# Mutating a nanobody against an ABM domain

A glutamate juts from a helix of an ABM domain-containing protein from Rhodobacterales, with two aspartates just beyond it. This acidic patch is one part of our target site, which continues past leucine and alanine residues to strands bearing two arginines, a tyrosine and a histidine.

Target sequence: MGIARIRMIDFFNAEDSHAFEKEYVKIAGSLLPLATNLIMTRTSDESLLHIAIYNNEQDADASLAPIQKFMSEYQKLFKDTMYLHGPVSLNHVKLDEG

Starting nanobody (VHH): QVQLQESGGGLVQAGGSLRLSCKASGIIFSLYVMTWYRQAPGKERELVALINTRGDIKTVDSVKGRFTISRDNVQNTVYLEMNNLKPEDTAVYYCNAINKNTDDAYWGQGTQVTVSS

Modelled complex:
Amino acid sequence: MGIARIRMIDFFNAEDSHAFEKEYVKIAGSLLPLATNLIMTRTSDESLLHIAIYNNEQDADASLAPIQKFMSEYQKLFKDTMYLHGPVSLNHVKLDEG
Amino acid sequence: QVQLQESGGGLVQAGGSLRLSCKASGIIFSLYVMTWYRQAPGKERELVALINTRGDIKTVDSVKGRFTISRDNVQNTVYLEMNNLKPEDTAVYYCNAINKNTDDAYWGQGTQVTVSS
Repeated sequence: MGIARIRMIDFFNAEDSHAFEKEYVKIAGSLLPLATNLIMTRTSDESLLHIAIYNNEQDADASLAPIQKFMSEYQKLFKDTMYLHGPVSLNHVKLDEG
Repeated sequence: QVQLQESGGGLVQAGGSLRLSCKASGIIFSLYVMTWYRQAPGKERELVALINTRGDIKTVDSVKGRFTISRDNVQNTVYLEMNNLKPEDTAVYYCNAINKNTDDAYWGQGTQVTVSS
């Protein structure tokens, strides 16, 4: 059963939000190598939403410490965070025509 | 206050065995994913084994078959049984607790394991 971990991050200011995003994009794949999908979307100048998808709960659990350690290095920049998780019921990826 | 206290480390000859313990206080232990990490001098801290809240286990390939993680939710303790120890297992071993619903995380101070050839 696929597992999604969802983080919404609100920053105190836009400059820090963009700096965090730029740094995370460089390292996300190596930070969370067990994830099958890593999706980050900018919801405002001061907010990001991140989704990590894993094949199973054990892989999701093994990823908790690396991501928490990374997030803790930036925690002073975060005005608020929200954490959600649960089983994935739909992950439809459409193929290119041709 | 939250404390994770590792014990059971020490000096052992290659091929020997050790059992590490990590006793937790100040948390609702059954809600936490428990993980053993290790860090050798000059290297990054690496995951060794984890046990989640349902008792599911993940162990890294380099110690699979030699190390066994277990937990006792009555004694609020996680264990690492280490058998057939090798010099490359020499490291400080750290206990980690994370609540996957709140992202609260705690680390112990570590216990030294030294395996002599």

Every structure here is a model, and every effect on binding is a computed estimate that no experiment has checked. Residues are numbered sequentially along each chain, without an antibody numbering scheme.

The nanobody begins with its CDR2 loop against the target's acidic E57, D59 and D61. CDR3 reaches across the target's L64 toward R5, R7, Y83 and H85, while CDR1 and the framework add contacts along the helix. Each candidate is built on the running best, initially the starting design, and compared with it. All mutations are in the nanobody.

## R54->S

Problem: R54 in CDR2 forms a salt bridge with the target's E57. What happens with a small, neutral serine in its place?

Solution: The mutation is computed to be about neutral, and the starting design remains the running best. Serine cannot form that bridge, but the model does not place this candidate reliably, so the contacts cannot explain the tie.

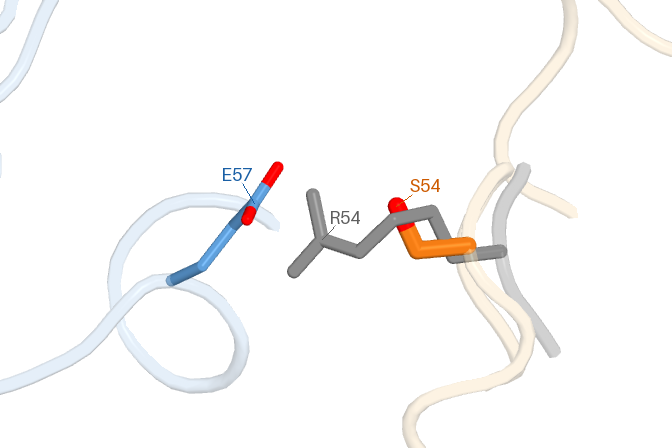
R54->S beside the target's E57, with the old side chain in gray, the new one in orange and target residues in blue. Dashes in these pictures mark polar contacts in a single prediction; the text goes by what most predictions agree on, which may be fewer bonds.

## K100->H

Problem: K100 in CDR3 makes salt bridges with the target's E57 and D61 and rests against L64 and R5, whose positive charge it shares. How does histidine fare here?

Solution: Histidine is computed to be unfavorable, so lysine stays. The candidate's pose is uncertain. A shorter, mostly uncharged side chain would be expected to give up both bridges, perhaps without compensation in this version of the loop.

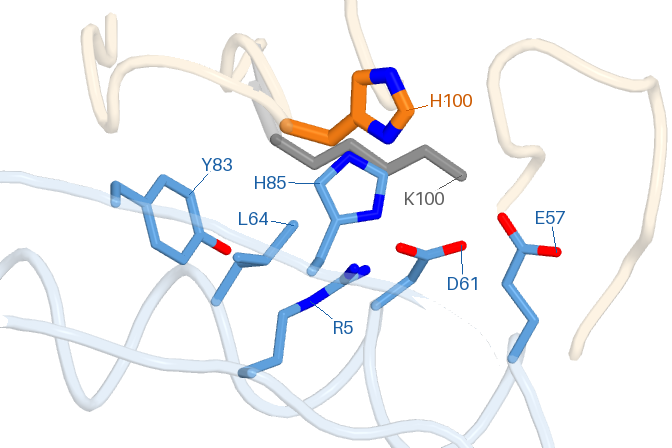
K100->H among the target's R5, E57, D61, L64, Y83 and H85.

## L50->K

Problem: L50 in CDR2 lies against the target's D61 and A62. Does a positive lysine suit this spot beside an aspartate?

Solution: This swap is computed to be unfavorable and is dropped. No dependable pose emerges. One possibility is that the position needs snug nonpolar contact, and that partly burying a charge costs more than the nearby acid repays.

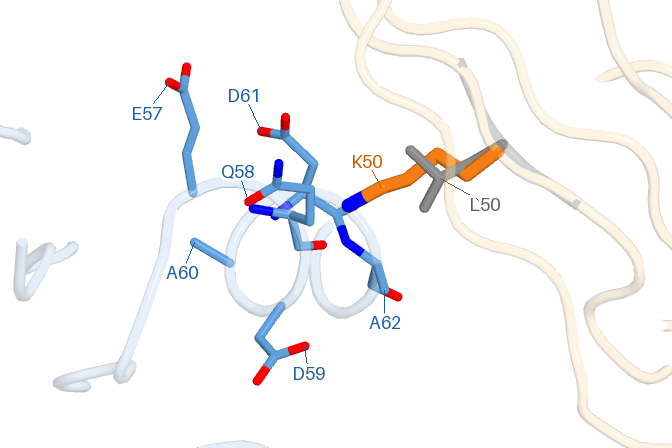
L50->K laid onto the earlier design's pose, near the target's D59, D61 and A62.

## N101->L

Problem: N101 in CDR3 touches the target's H85 and forms a hydrogen bond with it. What does leucine do here?

Solution: We keep asparagine, because leucine is computed to be unfavorable. Its side chain cannot hydrogen bond, and its bulk may fit this part of the loop poorly, though the pose is too uncertain to tell.

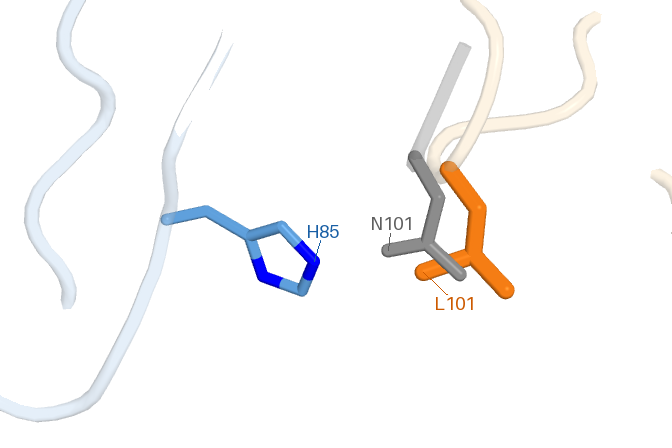
N101->L next to the target's H85.

## D56->L/N101->G

Problem: D56 in CDR2 contacts the target's Q58 and sits near the like-charged E57, while N101 hydrogen bonds with the target's H85. What if they become leucine and glycine together?

Solution: The pair is computed to be favorable and becomes the running best. L56 lies against both E57 and Q58, while G101 only grazes the target's Y83. Leucine plausibly removes repulsion and covers the carbon-rich stems of two polar side chains, and glycine may let CDR3 settle differently. This candidate alone cannot divide the credit.

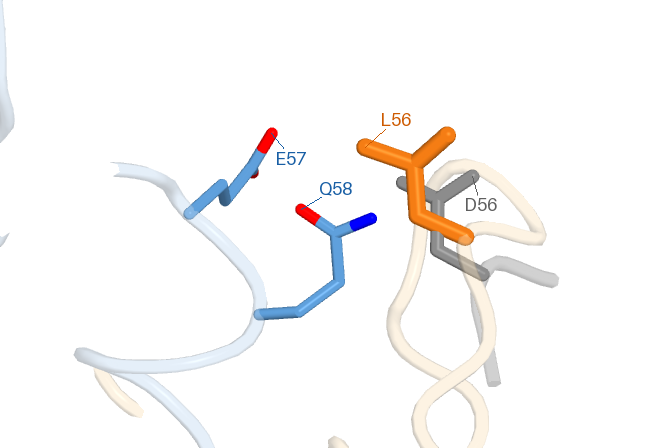
The D56->L mutation beside the target's E57 and Q58.

## L56->N

Problem: L56 now rests on the target's E57 and Q58. How does asparagine, similar in size but polar, compare?

Solution: Asparagine is computed to be unfavorable, and L56 stays. With no trustworthy pose, the explanation is tentative, but merely avoiding a negative charge seems insufficient. Leucine's nonpolar surface may contribute something of its own.

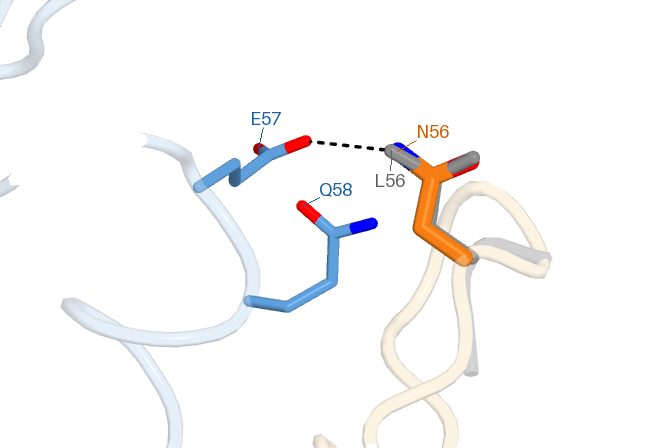
L56->N beside the target's E57 and Q58.

## R54->G

Problem: R54 still forms its salt bridge with the target's E57. What follows if glycine removes the side chain altogether?

Solution: Removing it is computed to be unfavorable, leaving the running best unchanged. G54 makes no consistent contact with the target. The lost bridge may matter, although serine's tie in the starting design suggests that its value depends on the surrounding residues.

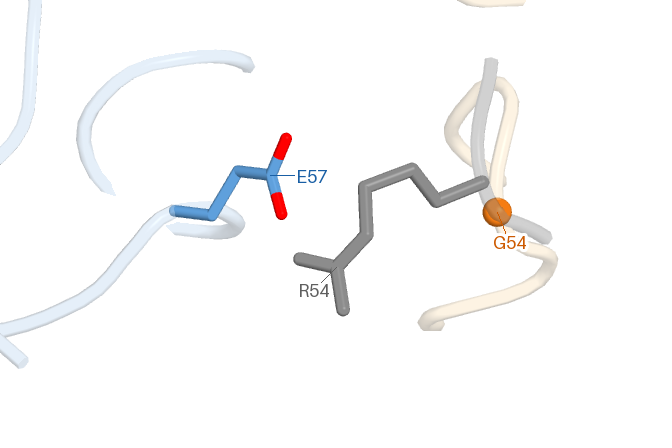
R54->G near the target's E57.

## K100->H with L56 and G101 in place

Problem: In the running best, K100 bridges to the target's E57 and D61, touches L64 and H85, and hydrogen bonds to Y83 through the backbone. How does histidine fare in this setting?

Solution: Here the mutation is computed to be favorable, and it is carried forward. H100 gives up both salt bridges but nestles against R5, L64, Y83 and H85, with a hydrogen bond to Y83. A compact, largely neutral ring appears to suit this mixed aromatic, aliphatic and basic surface.

The same mutation has now gone both ways. The neighboring G101 may give the ring room to settle, but the two backgrounds also differ at position 56, so the cause is not isolated.

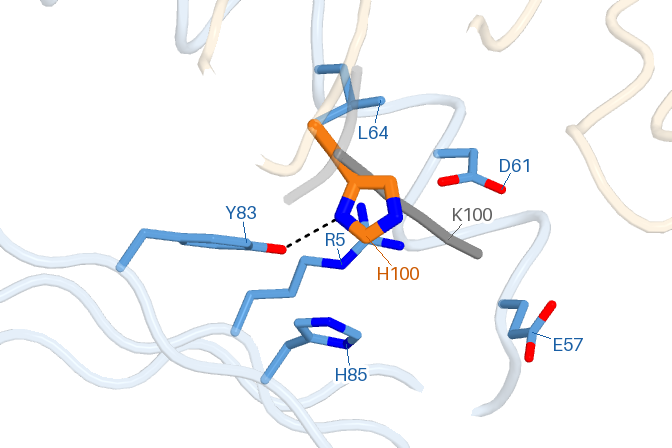
K100->H surrounded by the target's R5, E57, D61, L64, Y83 and H85.

## H100->E

Problem: H100 contacts the target's R5, L64, Y83 and H85 and hydrogen bonds with Y83. With that arginine so close, what does glutamate do?

Solution: Glutamate is computed to be strongly unfavorable, so histidine remains. E100 forms a salt bridge with R5 and retains the L64 and Y83 contacts, but it loses H85 and brings a negative charge close to the target's D61. Elsewhere in the nanobody, V33 loses its contact with D61 while N52 gains one. Repulsion and the missing ring probably outweigh the new bridge.

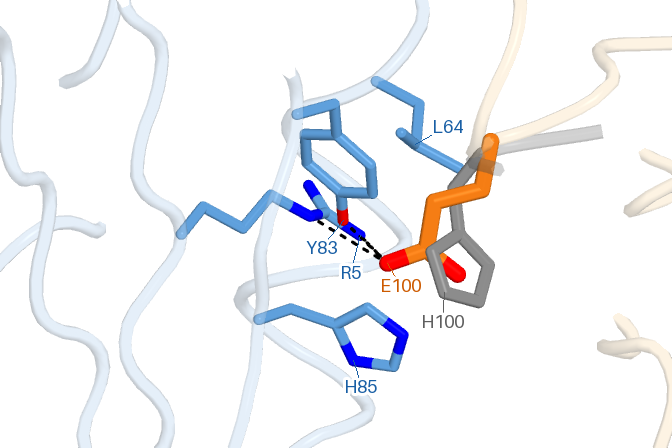
H100->E among the target's R5, L64, Y83 and H85.

## L50->R

Problem: L50 continues to lie against the target's D61 and A62. How does arginine, with its long reach and broad charged tip, compare?

Solution: The effect is computed to be strongly unfavorable, and leucine is retained. As with lysine, the model finds no convincing pose. Both results suggest that a long, charged side chain fits poorly here despite the adjacent aspartate.

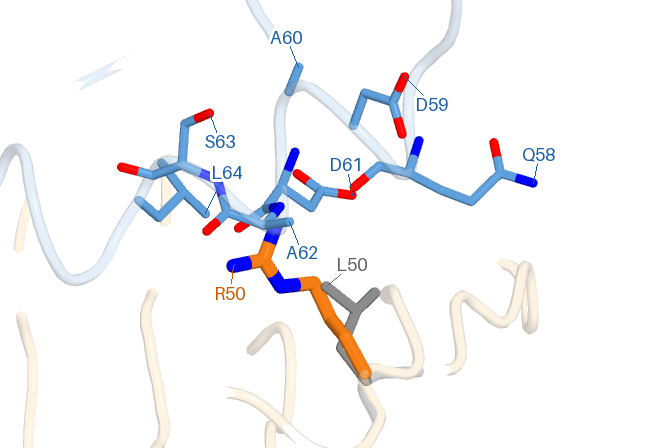
L50->R laid onto the earlier design's pose, near the target's Q58, D61, A62 and L64.

## R54->L

Problem: R54 both lies against the target's E57 and pairs with its charge. What happens when nonpolar leucine takes over?

Solution: R54 stays, as the replacement is computed to be unfavorable. L54 has no lasting contact with the target. In designs carrying L56 and G101, arginine's reach and charge seem useful, although the earlier serine result warns against calling them essential.

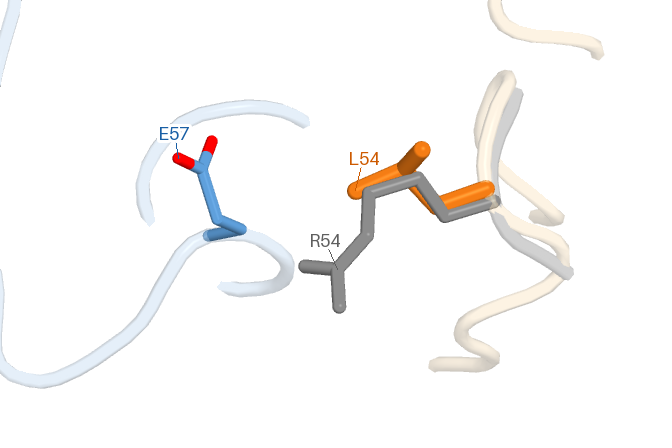
R54->L near the target's E57.

## L56->I

Problem: L56 spans the target's E57 and Q58. Does it matter if its isomer, isoleucine, takes its place?

Solution: Even this conservative mutation is computed to be strongly unfavorable, and it is discarded. I56 touches Q58 but no longer E57. Isoleucine branches closer to the backbone, which may keep it from covering both residues, though a single lost contact does not fully explain so large an effect.

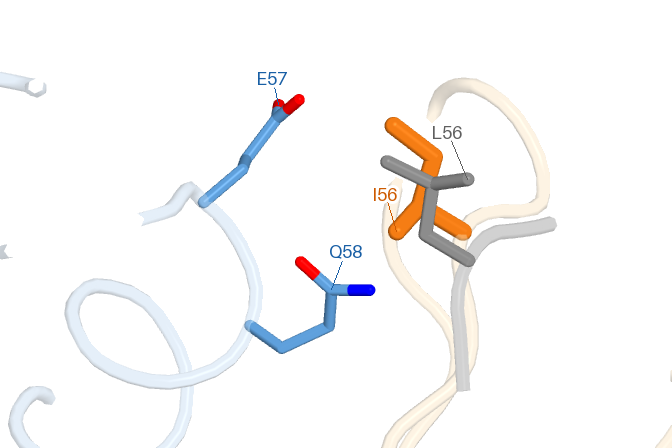
L56->I beside the target's E57 and Q58.

## L56->D

Problem: L56 contacts the target's E57 and Q58. What if it reverts to the original aspartate while H100 and G101 stay?

Solution: Reversion is computed to be strongly unfavorable, so L56 is kept. D56 touches only Q58. Because just one position changes, this comparison supports a contribution from leucine itself, at least in this background. The three alternatives together suggest that both nonpolar character and shape count here.

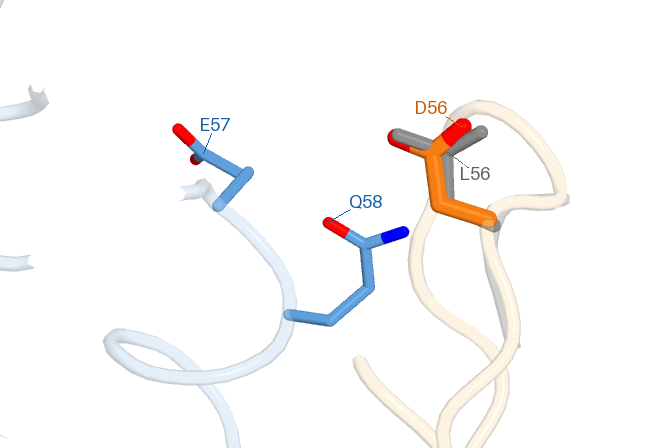
L56->D beside the target's E57 and Q58.

## D103->L

Problem: D103 in CDR3 forms a salt bridge with the target's R7. What does an uncharged leucine make of this position?

Solution: Leucine is computed to be strongly favorable, giving a new running best. L103 lies against R7 and reaches the target's I67 and M71. The nanobody's H100 and G101 also gain backbone hydrogen bonds with R7. Leucine likely covers a hydrophobic patch that aspartate leaves unused, while the arginine finds other polar partners. A salt bridge can be worth trading when nonpolar surface lies beside it.

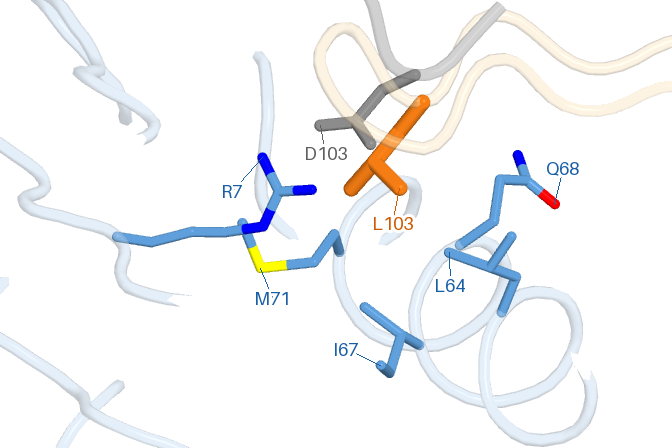
D103->L among the target's R7, L64, I67, Q68 and M71.

## K58->H

Problem: The nanobody's K58, in CDR2, touches the target's Q58 and A62 and makes a salt bridge with D59. How does histidine do in place of this lysine?

Solution: The mutation is computed to be strongly unfavorable and is not kept. H58 retains only the Q58 contact. The losses spread, with the nanobody's V33, L50 and R54 losing close contact with the target's D61, A62 and E57, respectively. Lysine's long, charged side chain may help seat this whole side of the interface.

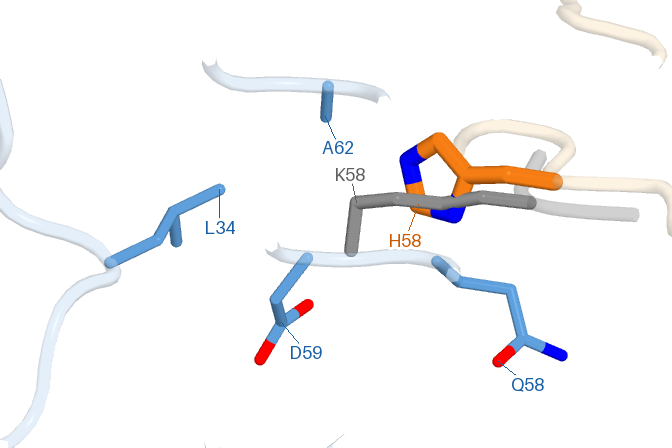
K58->H near the target's L34, Q58, D59 and A62.

## L50->I

Problem: L50 rests on the target's D61 and A62. What changes with isoleucine, which is equally uncharged but differently branched?

Solution: Isoleucine is computed to be unfavorable, and the running best stands. I50 keeps both contacts, yet the nanobody's V33 loses D61, R54 no longer lies snugly against E57, and H100 loses R5. The different shape may nudge the nanobody enough to loosen contacts elsewhere.

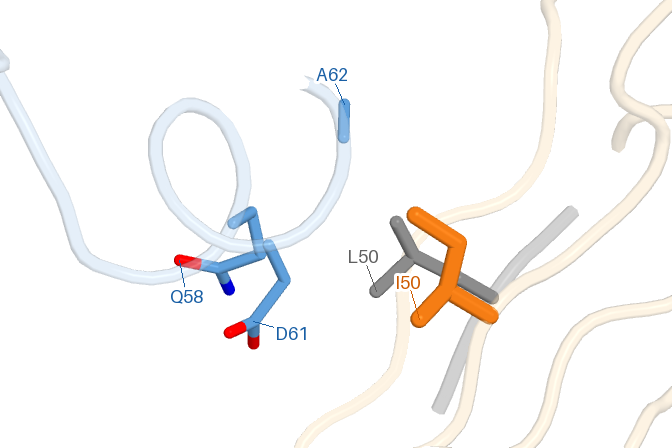
L50->I beside the target's Q58, D61 and A62.

## The resulting design

The best design overall carries D56->L/K100->H/N101->G/D103->L. Together, these mutations are computed to be strongly favorable relative to the start, and the interface is modeled with confidence.

Final nanobody: QVQLQESGGGLVQAGGSLRLSCKASGIIFSLYVMTWYRQAPGKERELVALINTRGLIKTVDSVKGRFTISRDNVQNTVYLEMNNLKPEDTAVYYCNAINHGTLDAYWGQGTQVTVSS

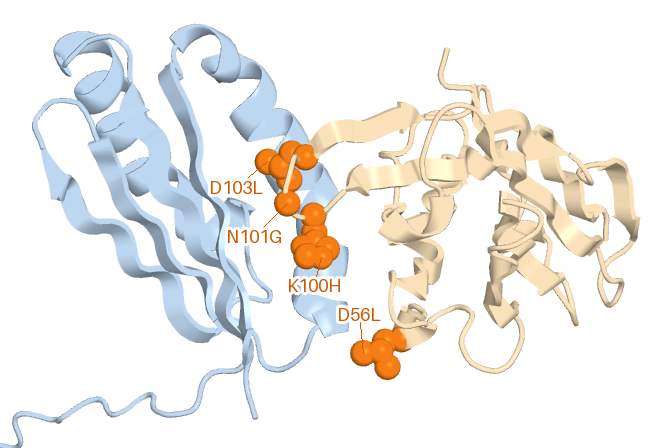
The whole final complex, with the target in pale blue, the nanobody in pale orange and side chains that differ from the start as orange spheres.

## What this target wants from a binder

Along the acidic helix, the predictions favor long, positive side chains at nanobody positions 54 and 58, paired with the target's E57 and D59. The evidence is firmer for K58. They also favor leucine specifically at 50, against D61 and A62, and at 56, across E57 and Q58. The nanobody's N52 adds hydrogen bonds to E57 and D61, while V33, L47, I98 and A105 supply nonpolar contacts along the helix, though none of these is varied here.

Toward the strands, the predictions favor histidine at nanobody position 100, among the target's R5, L64, Y83 and H85, in a design that also has L56 and G101. Leucine at 103 reaches the target's I67 and M71, with backbone hydrogen bonds engaging R7.

The predictions disfavor long positive residues at 50, aspartate or asparagine at 56, histidine at 58, glutamate at 100, and isoleucine in place of leucine at 50 or 56. Leucine at 101 is also disfavored in the starting design. Above all, they favor choosing a side chain for its whole neighborhood, since an opposite charge nearby is not enough to make it fit.